How do you grip a surface where charged and greasy side chains sit side by side? The target, a helix-turn-helix transcriptional regulator from Actinomycetes, presents arginines and a glutamate among aromatic rings and loop isoleucines. A binder has to cover the nonpolar parts without burying a charge that has no partner.

The target sequence is: MRTIQMQWNLRQVMADRGMFQTSELLPLLEERGIHLTREHVYRLVTKTPQRLNTEVLVALCDALACTPNDLIEPVVTEQRATRTGTRNEGGPKIGSIRPVRAVIRRPDGVDE

The starting design, a 79-residue minibinder, is: DLLKERYLRIGEELVRIAEERFREARLEPGLAIRMLIGINDFKEFVSMMREDPSEFSQKDILESLRSFISFMEFILASQ

A model of the two together, with the target as the first chain:
């Protein structure tokens, strides 16, 4: 079975251009007629969109001097009976979760 | 909402802790950039929650707090 997932690379493309804060997109999008709230831009950068407005996509590409292929990467997974033998790869993307031995106390109410 | 106010205080404390640990850790440049970006994203979330907590469900807030804690644990353990 082939499983196709989308990797959304906006955060990395921004980081490659020295843009380390989500809010830096707001004025760039405003200049291009795209009026998103601070919260929408935050989610656009930090999460994978389920739906993406094509006008937003082309505005991002213009603002960041990139192509849609730089932002949208298909990831293909084929599930076959294979031997396990691949090494563990590097750490998670920013904002993803990978459990490691915890040294930070969890705040009250987190486990409810 | 008392629960969201509690979460906000936790978020603000996590920002303070994270920034202090970032300055102390002397991370490799690639990890330093990743940690900086993660801290900036979390600070933006906390700022938005402070301005208008009604924009976020309790579930979304809790998930963001947990995700940031796990992220910090991962970055610091990778050193």

All structures and binding outcomes here are computed, not measured. The binder starts with its second helix lying across target R11, F20, R38 and Y42, and its third helix along the target's stretch from G91 to I104. Each mutant is built on the best design so far and compared with it, and swaps always refer to the binder.

Which direction does binding move with R34M+F45H? In helix 2, binder R34 hydrogen-bonds to the backbone of target P92 and touches I94, while binder F45 rests against target Y42. The prediction is steeply downward, with no reliable bound arrangement. Methionine cannot donate arginine's hydrogen bond and histidine is more polar than phenylalanine, so either swap could be responsible.

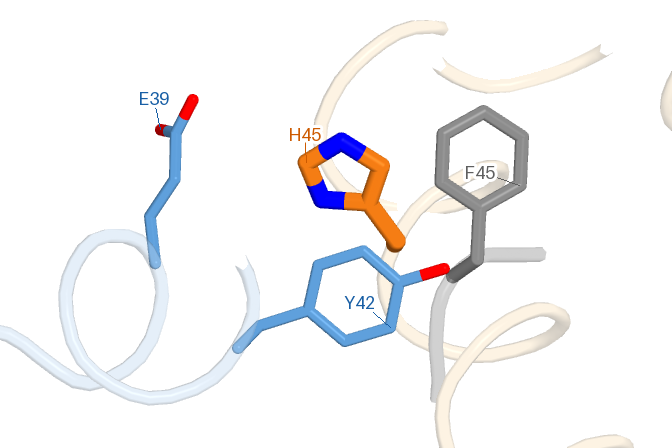
F45H beside target E39 and Y42, with the old side chain in gray, the new one in orange and target residues in blue. Throughout, dashed lines are the polar contacts of just the one model drawn; some don't hold up in repeat predictions, and the text doesn't count them.

What happens to binding if R34L+S70E goes in? Binder R34 again gives up its place by target P92 and I94, and binder S70, in helix 3, lies against target I97. Predicted binding decreases sharply, and the binder's placement becomes uncertain. The cost may come from removing the hydrogen bond, from putting a charge beside an isoleucine, or both.

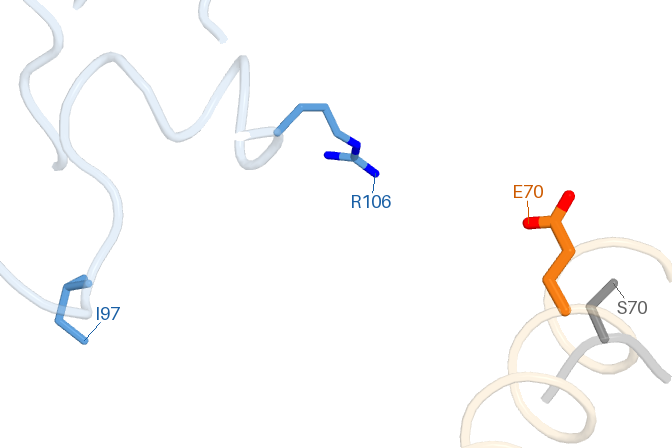
S70E with target I97 and R106.

What does I37V+F74L do to affinity? Binder I37, in helix 2, sits among target R11, F20 and I94, and binder F74, in helix 3, covers target G91 and P92. It raises predicted affinity, and this mutant becomes the best design so far. V37 keeps target R11 and F20, while L74 has no lasting contact. The binder shifts, bringing its D41 against target R11 and taking helix 3 off target I97 and I104. Smaller side chains may let helix 2 settle differently, but neither swap can be credited alone.

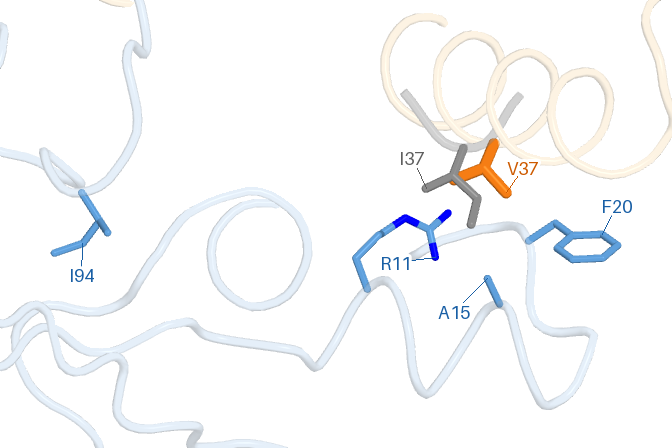
I37V among target R11, A15, F20 and I94.

Is there any binding benefit from E44K+E73Y? Binder E44, in helix 2, forms a salt bridge with target R38 and leans on Y42; binder E73, in helix 3, now has no steady partner. None: the pair is a large predicted liability. No dependable complex emerges, plausibly because lysine puts a positive charge beside the arginine that glutamate attracted.

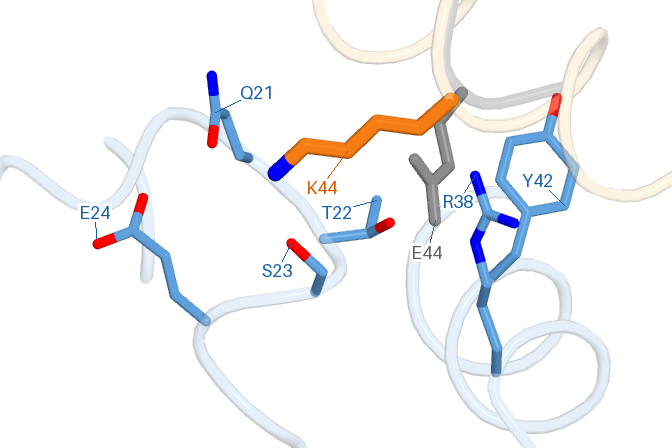
E44K laid onto the earlier pose, near target Q21, T22, R38 and Y42.

Does V37L+L62I make the binder bind better? Binder V37 touches target R11 and F20, while binder L62, in helix 3, makes no regular contact. No, it is predicted to bind far worse. L37 meets target A15 and F20 but leaves R11, and the shifted binder loses the contact between its I33 and target F20. I62 stays unengaged. Leucine may be the wrong shape here, though an effect of I62 on the fold is also possible.

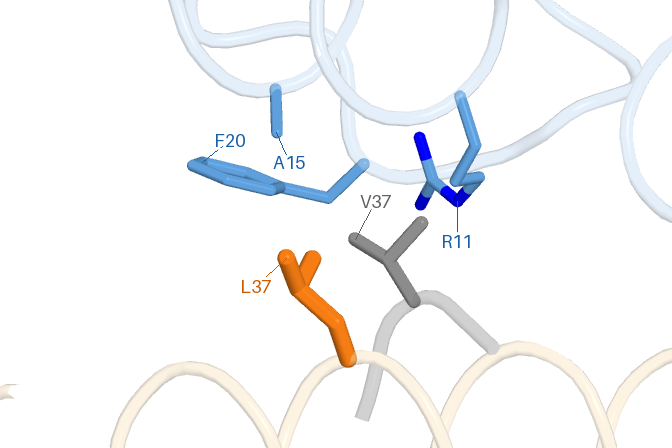
V37L with target R11, A15 and F20.

Which way does S47E+E73R move binding? Binder S47, in helix 2, hydrogen-bonds to target R38, and binder E73 lacks a stable contact. Far downward, by the prediction. E47 does form a salt bridge with target R38, but binder E44 loses its own and turns to target T22, while binder N40 loses its hydrogen bond to target F20. R73 finds no partner. The two glutamates may be competing for one arginine.

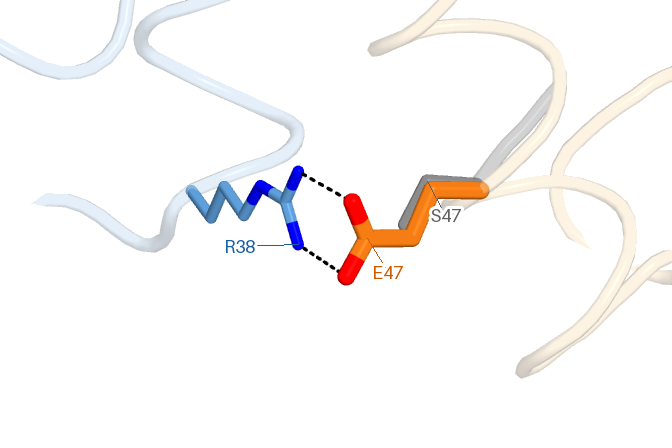
S47E and target R38, with the old binder laid onto the new pose.

What happens to binding with E44D+F56N? Binder E44 engages target R38 and Y42, and F56, in a binder loop, touches target E39. Modelled binding falls a long way. D44 keeps the salt bridge and adds hydrogen bonds to target Q21 and T22, but N56 loses contact and binder D41 fits less closely against target R11 and T46. The shorter acid may pull the helix out of position, or the loop may need its ring.

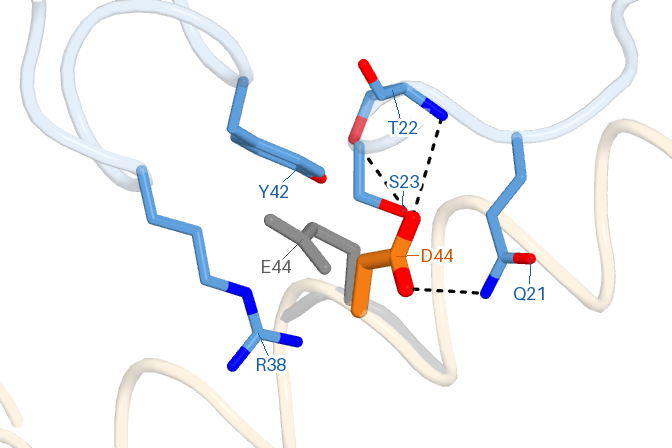
E44D near target Q21, T22, R38 and Y42, with the old binder laid onto the new pose.

What does S47E+L62I do to affinity? Binder S47 has its hydrogen bond to target R38, and binder L62 has no consistent partner. It lowers predicted affinity greatly. This time E47 only grazes the arginine, I62 remains unengaged, and binder E44 again moves toward target T22. Both mutants carrying S47E fare badly, which hints that serine suits this spot, although the swap is never tested alone.

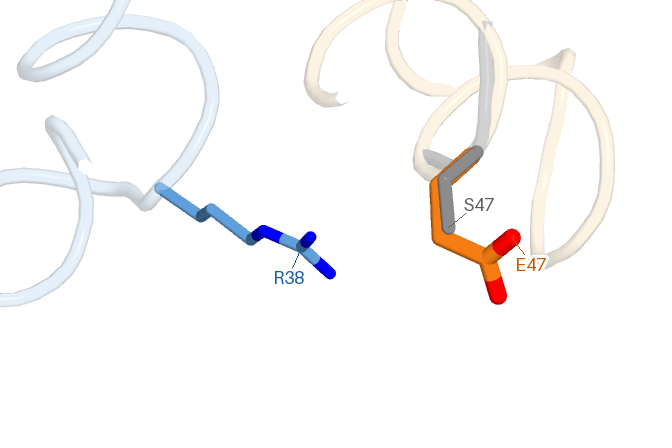
S47E beside target R38, with the old binder superposed on the new pose.

Any binding benefit from E44Q+M48F? Binder E44 pairs with target R38, and binder M48, a helical turn along, lies across target R38, E39 and Y42. None; the computed penalty is large, and no trustworthy pose is found. Glutamine removes the charge behind a salt bridge, and a rigid ring may not fit where flexible methionine does.

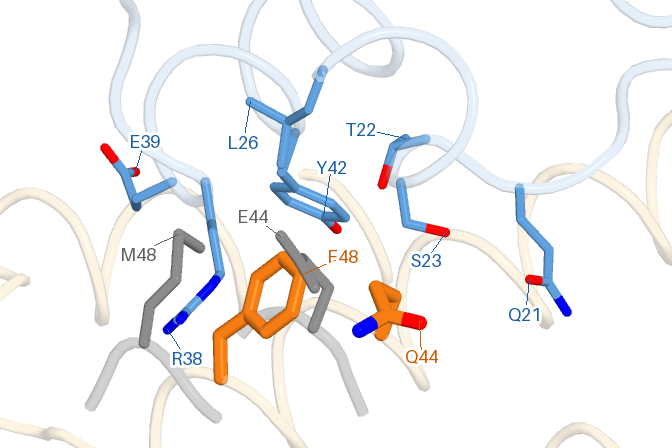
E44Q+M48F with target Q21, T22, R38, E39 and Y42.

Does R66E+I69V improve binding? Neither R66 nor I69, both in binder helix 3, holds a steady contact in the best design so far. No, predicted binding stays about the same, and the swaps are not carried forward. The pose shifts, but neither new side chain engages the target, which probably explains why even a charge reversal is tolerated.

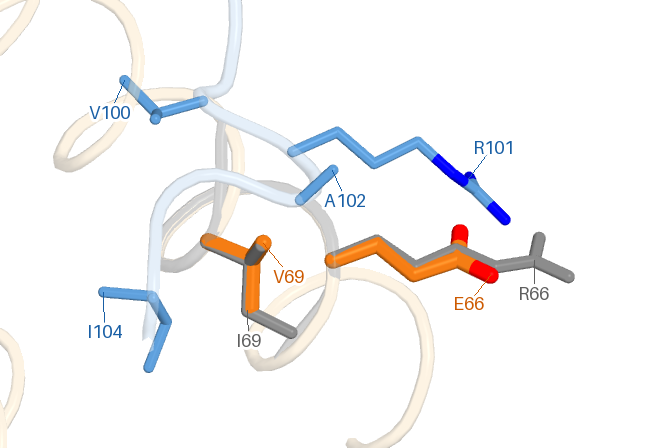
R66E+I69V near target V100, R101, A102 and I104, with the old binder laid onto the new pose.

Which direction does binding take with V37K+R66E? Binder V37 nestles against target R11 and F20, while binder R66 has no regular partner. Sharply downward in the prediction, with no convincing complex. Since R66E was tolerated alongside I69V, suspicion falls on the lysine, which would bring a positive charge next to an arginine and an aromatic ring.

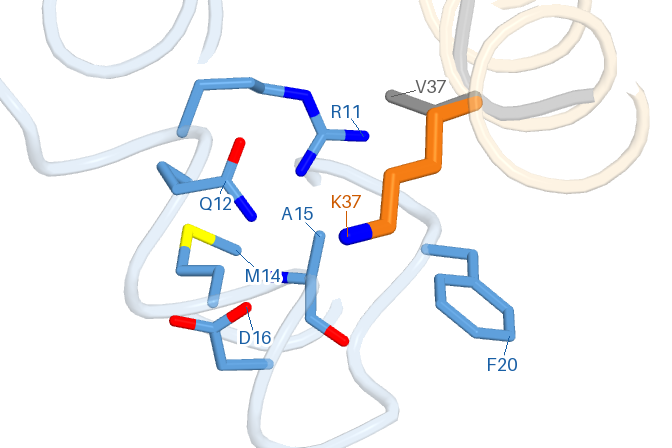
V37K laid onto the earlier pose, near target R11, A15 and F20.

What happens to binding when V37I+F56Y is introduced? Binder V37 contacts target R11 and F20, and binder F56 rests on target E39. Predicted binding increases, making this the best design so far. Isoleucine, the starting residue at 37, keeps both contacts and also reaches target G95 and I97, while Y56 only brushes E39. In the shifted pose, binder L36 meets target F20 and binder D41 gains a backbone hydrogen bond to target Y42, though binder D41 and E44 lose some close packing. Fuller nonpolar coverage may explain the gain, but the two swaps cannot be separated.

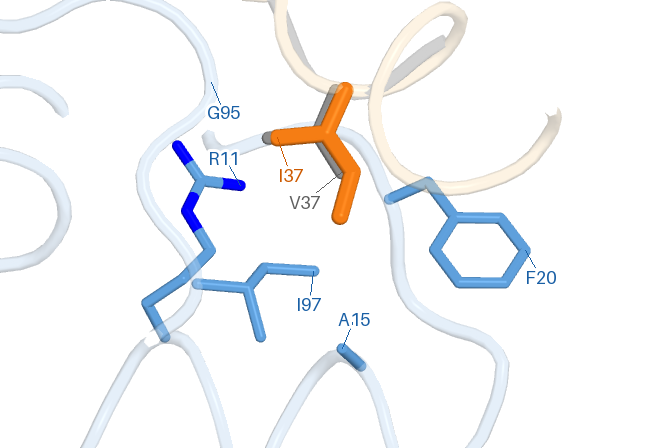
V37I among target R11, F20, G95 and I97, with the old binder laid onto the new pose.

What does F42I+Y56F do to affinity? Binder F42, in helix 2, has no lasting target contact, and binder Y56 skims target E39. It lowers expected affinity by a wide margin. The binder adopts a different pose, with its I42 just reaching target Y42 and its F56 back against target E39. These contacts do not explain the loss; perhaps F42 supports the binder's own fold.

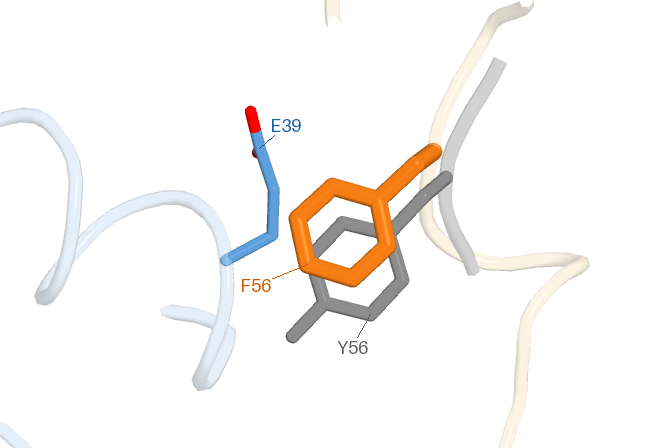
Y56F and target E39, with the old binder laid onto the new pose.

Does N40V+K59Y bring any binding benefit? Binder N40, in helix 2, hydrogen-bonds to the backbone of target F20 and touches Q21; binder K59, in helix 3, has no fixed partner. None, as it is modelled to be a serious liability. V40 touches both target residues from a different pose, and Y59 stays unengaged. Valine's side chain cannot make the hydrogen bond, which may be what holds the helix in register.

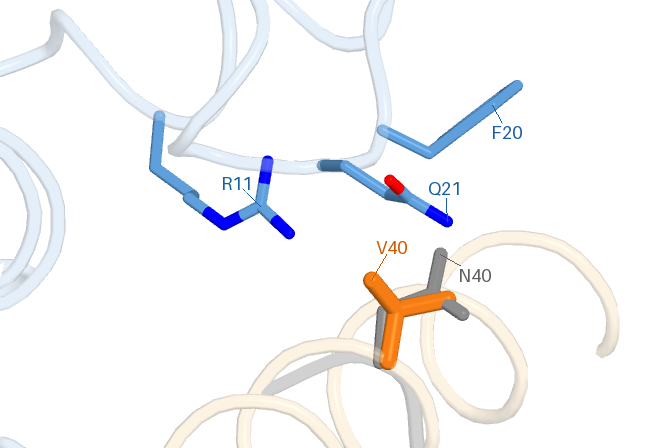
N40V near target R11, F20 and Q21, with the old binder laid onto the new pose.

Does D41V+S67M make for a tighter binder? Binder D41 has a salt bridge with target R11 and a backbone hydrogen bond to target Y42, while binder S67, in helix 3, lightly touches target I94. No, predicted binding is far worse, and the binder cannot be placed with confidence. Leaving target R11 without its countercharge is a likely cause, though the bulkier methionine may contribute.

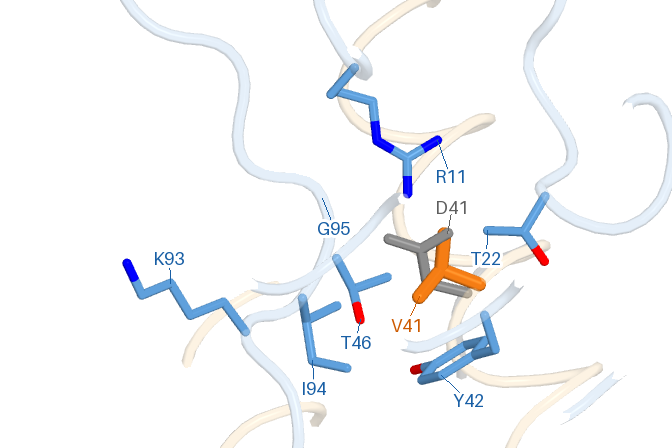
D41V laid onto the earlier pose, near target R11, Y42, T46 and I94.

Which way does binding go with I37K+F68M? Binder I37 fits among target R11, F20, G95 and I97, and binder F68, in helix 3, presses against target I94. The computed direction is strongly downward, with no credible pose. As with V37K, a positive charge seems poorly suited to this largely nonpolar spot beside an arginine, and losing the ring at 68 could add to the cost.

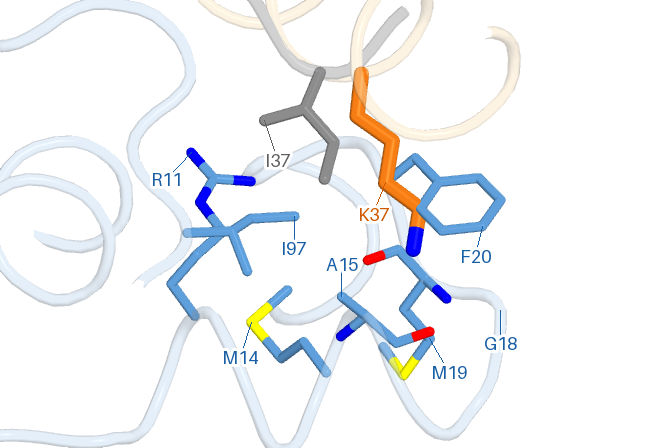
I37K laid onto the earlier pose, near target R11, A15, F20 and I97.

What becomes of binding with S47Y+K59Q? Binder S47 hydrogen-bonds to target R38, and binder K59 makes no steady contact. It decreases greatly in the prediction. Y47 lies against the arginine without the hydrogen bond, binder E51 loses its salt bridge to that same residue, and Q59 has no partner. A large ring probably disturbs the polar network around target R38.

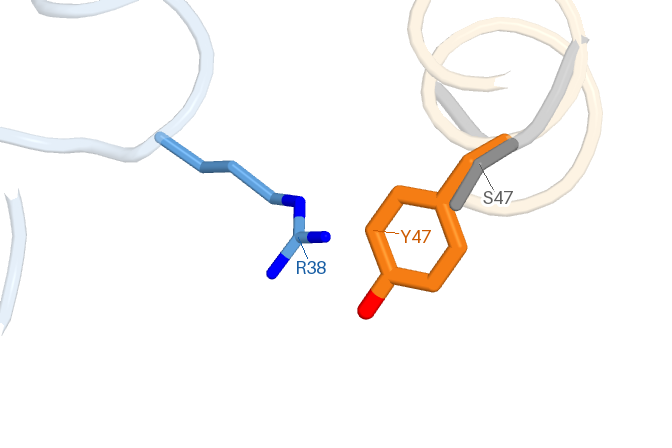
S47Y and target R38, with the old binder laid onto the new pose.

What does D41Y+F68V do to affinity? Binder D41 pairs with target R11, and binder F68 covers target I94. It lowers modelled affinity severely. In a different pose, Y41 touches target R11, Q21, T22, V45 and T46 and keeps the backbone hydrogen bond to Y42, but the salt bridge is gone and V68 loses contact. The broader footprint apparently does not make up for those losses.

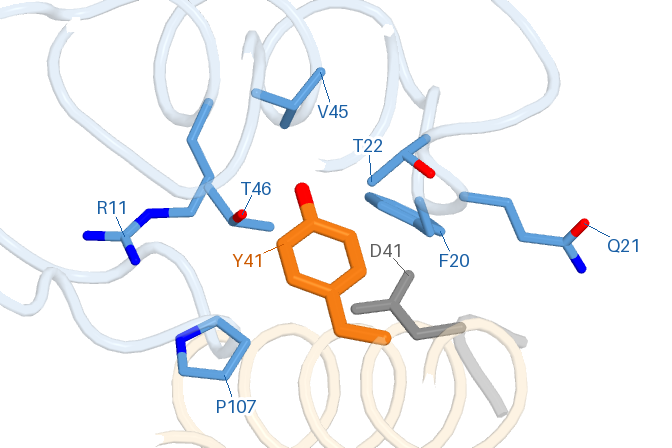
D41Y among target R11, Q21, T22, V45 and T46.

Is any binding benefit to be had from M48V+E63K? Binder M48 spans target R38, E39 and Y42, while binder E63, in helix 3, has no stable contact. None; it is a major predicted liability. The binder sits differently, V48 reaches target R38 and E39 but not Y42, and K63 remains unengaged. Valine is probably too short for the job, although the charge reversal cannot be excluded.

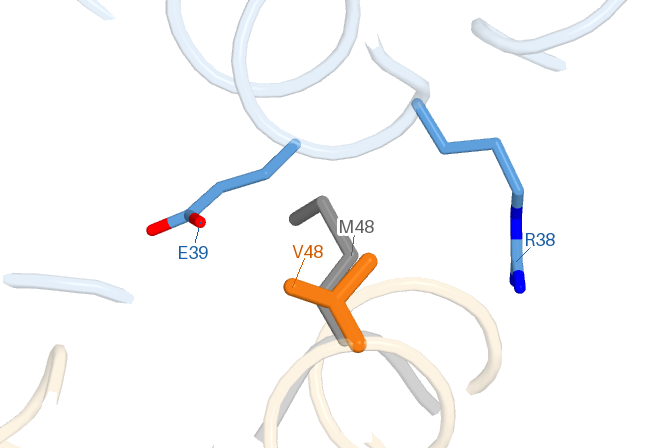
M48V with target R38 and E39, the old binder laid onto the new pose.

The best design overall is the V37I+F56Y mutant: DLLKERYLRIGEELVRIAEERFREARLEPGLAIRMLIGINDFKEFVSMMREDPSEYSQKDILESLRSFISFMELILASQ

With isoleucine back at 37, it differs from the start only by F56Y+F74L. It is predicted to bind far better than the start, with a confidently modelled interface. Neither changed residue makes a substantial target contact, so direct contacts do not explain the gain, and an effect on how the binder folds or sits is possible.

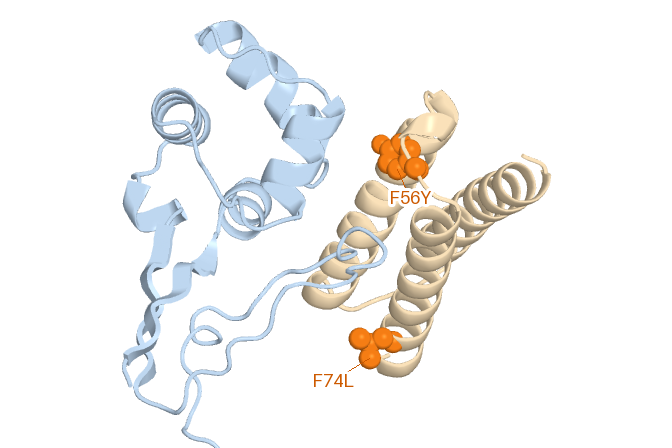
The final complex, with the target in pale blue, the binder in pale orange and side chains that differ from the start as orange spheres.

So what does this target want? The predictions favor an interface carried by binder helix 2, with the caution that every mutant changed two residues at once. At one end, nonpolar I33, L36 and I37 cover target F20, with isoleucine or valine preferred at 37. In the middle, binder N40 hydrogen-bonds to the target backbone and an acid at 41 pairs with target R11. Farther along, binder F45 and a long, flexible M48 cover target Y42, while binder E44, a small polar S47 and E51 surround target R38. From helix 3, aromatic F68 and F71 rest on target I94.

The predictions disfavor mutants that put lysine at 37 or 44, remove the charge at 41 or 44, shorten the side chain at 44 or 48, give up the hydrogen bond at 40, or enlarge 47. Both mutants that replace binder R34 with a nonpolar residue also fare badly. Above all, they favor keeping the existing partners of target R11 and R38 over adding contacts that displace them.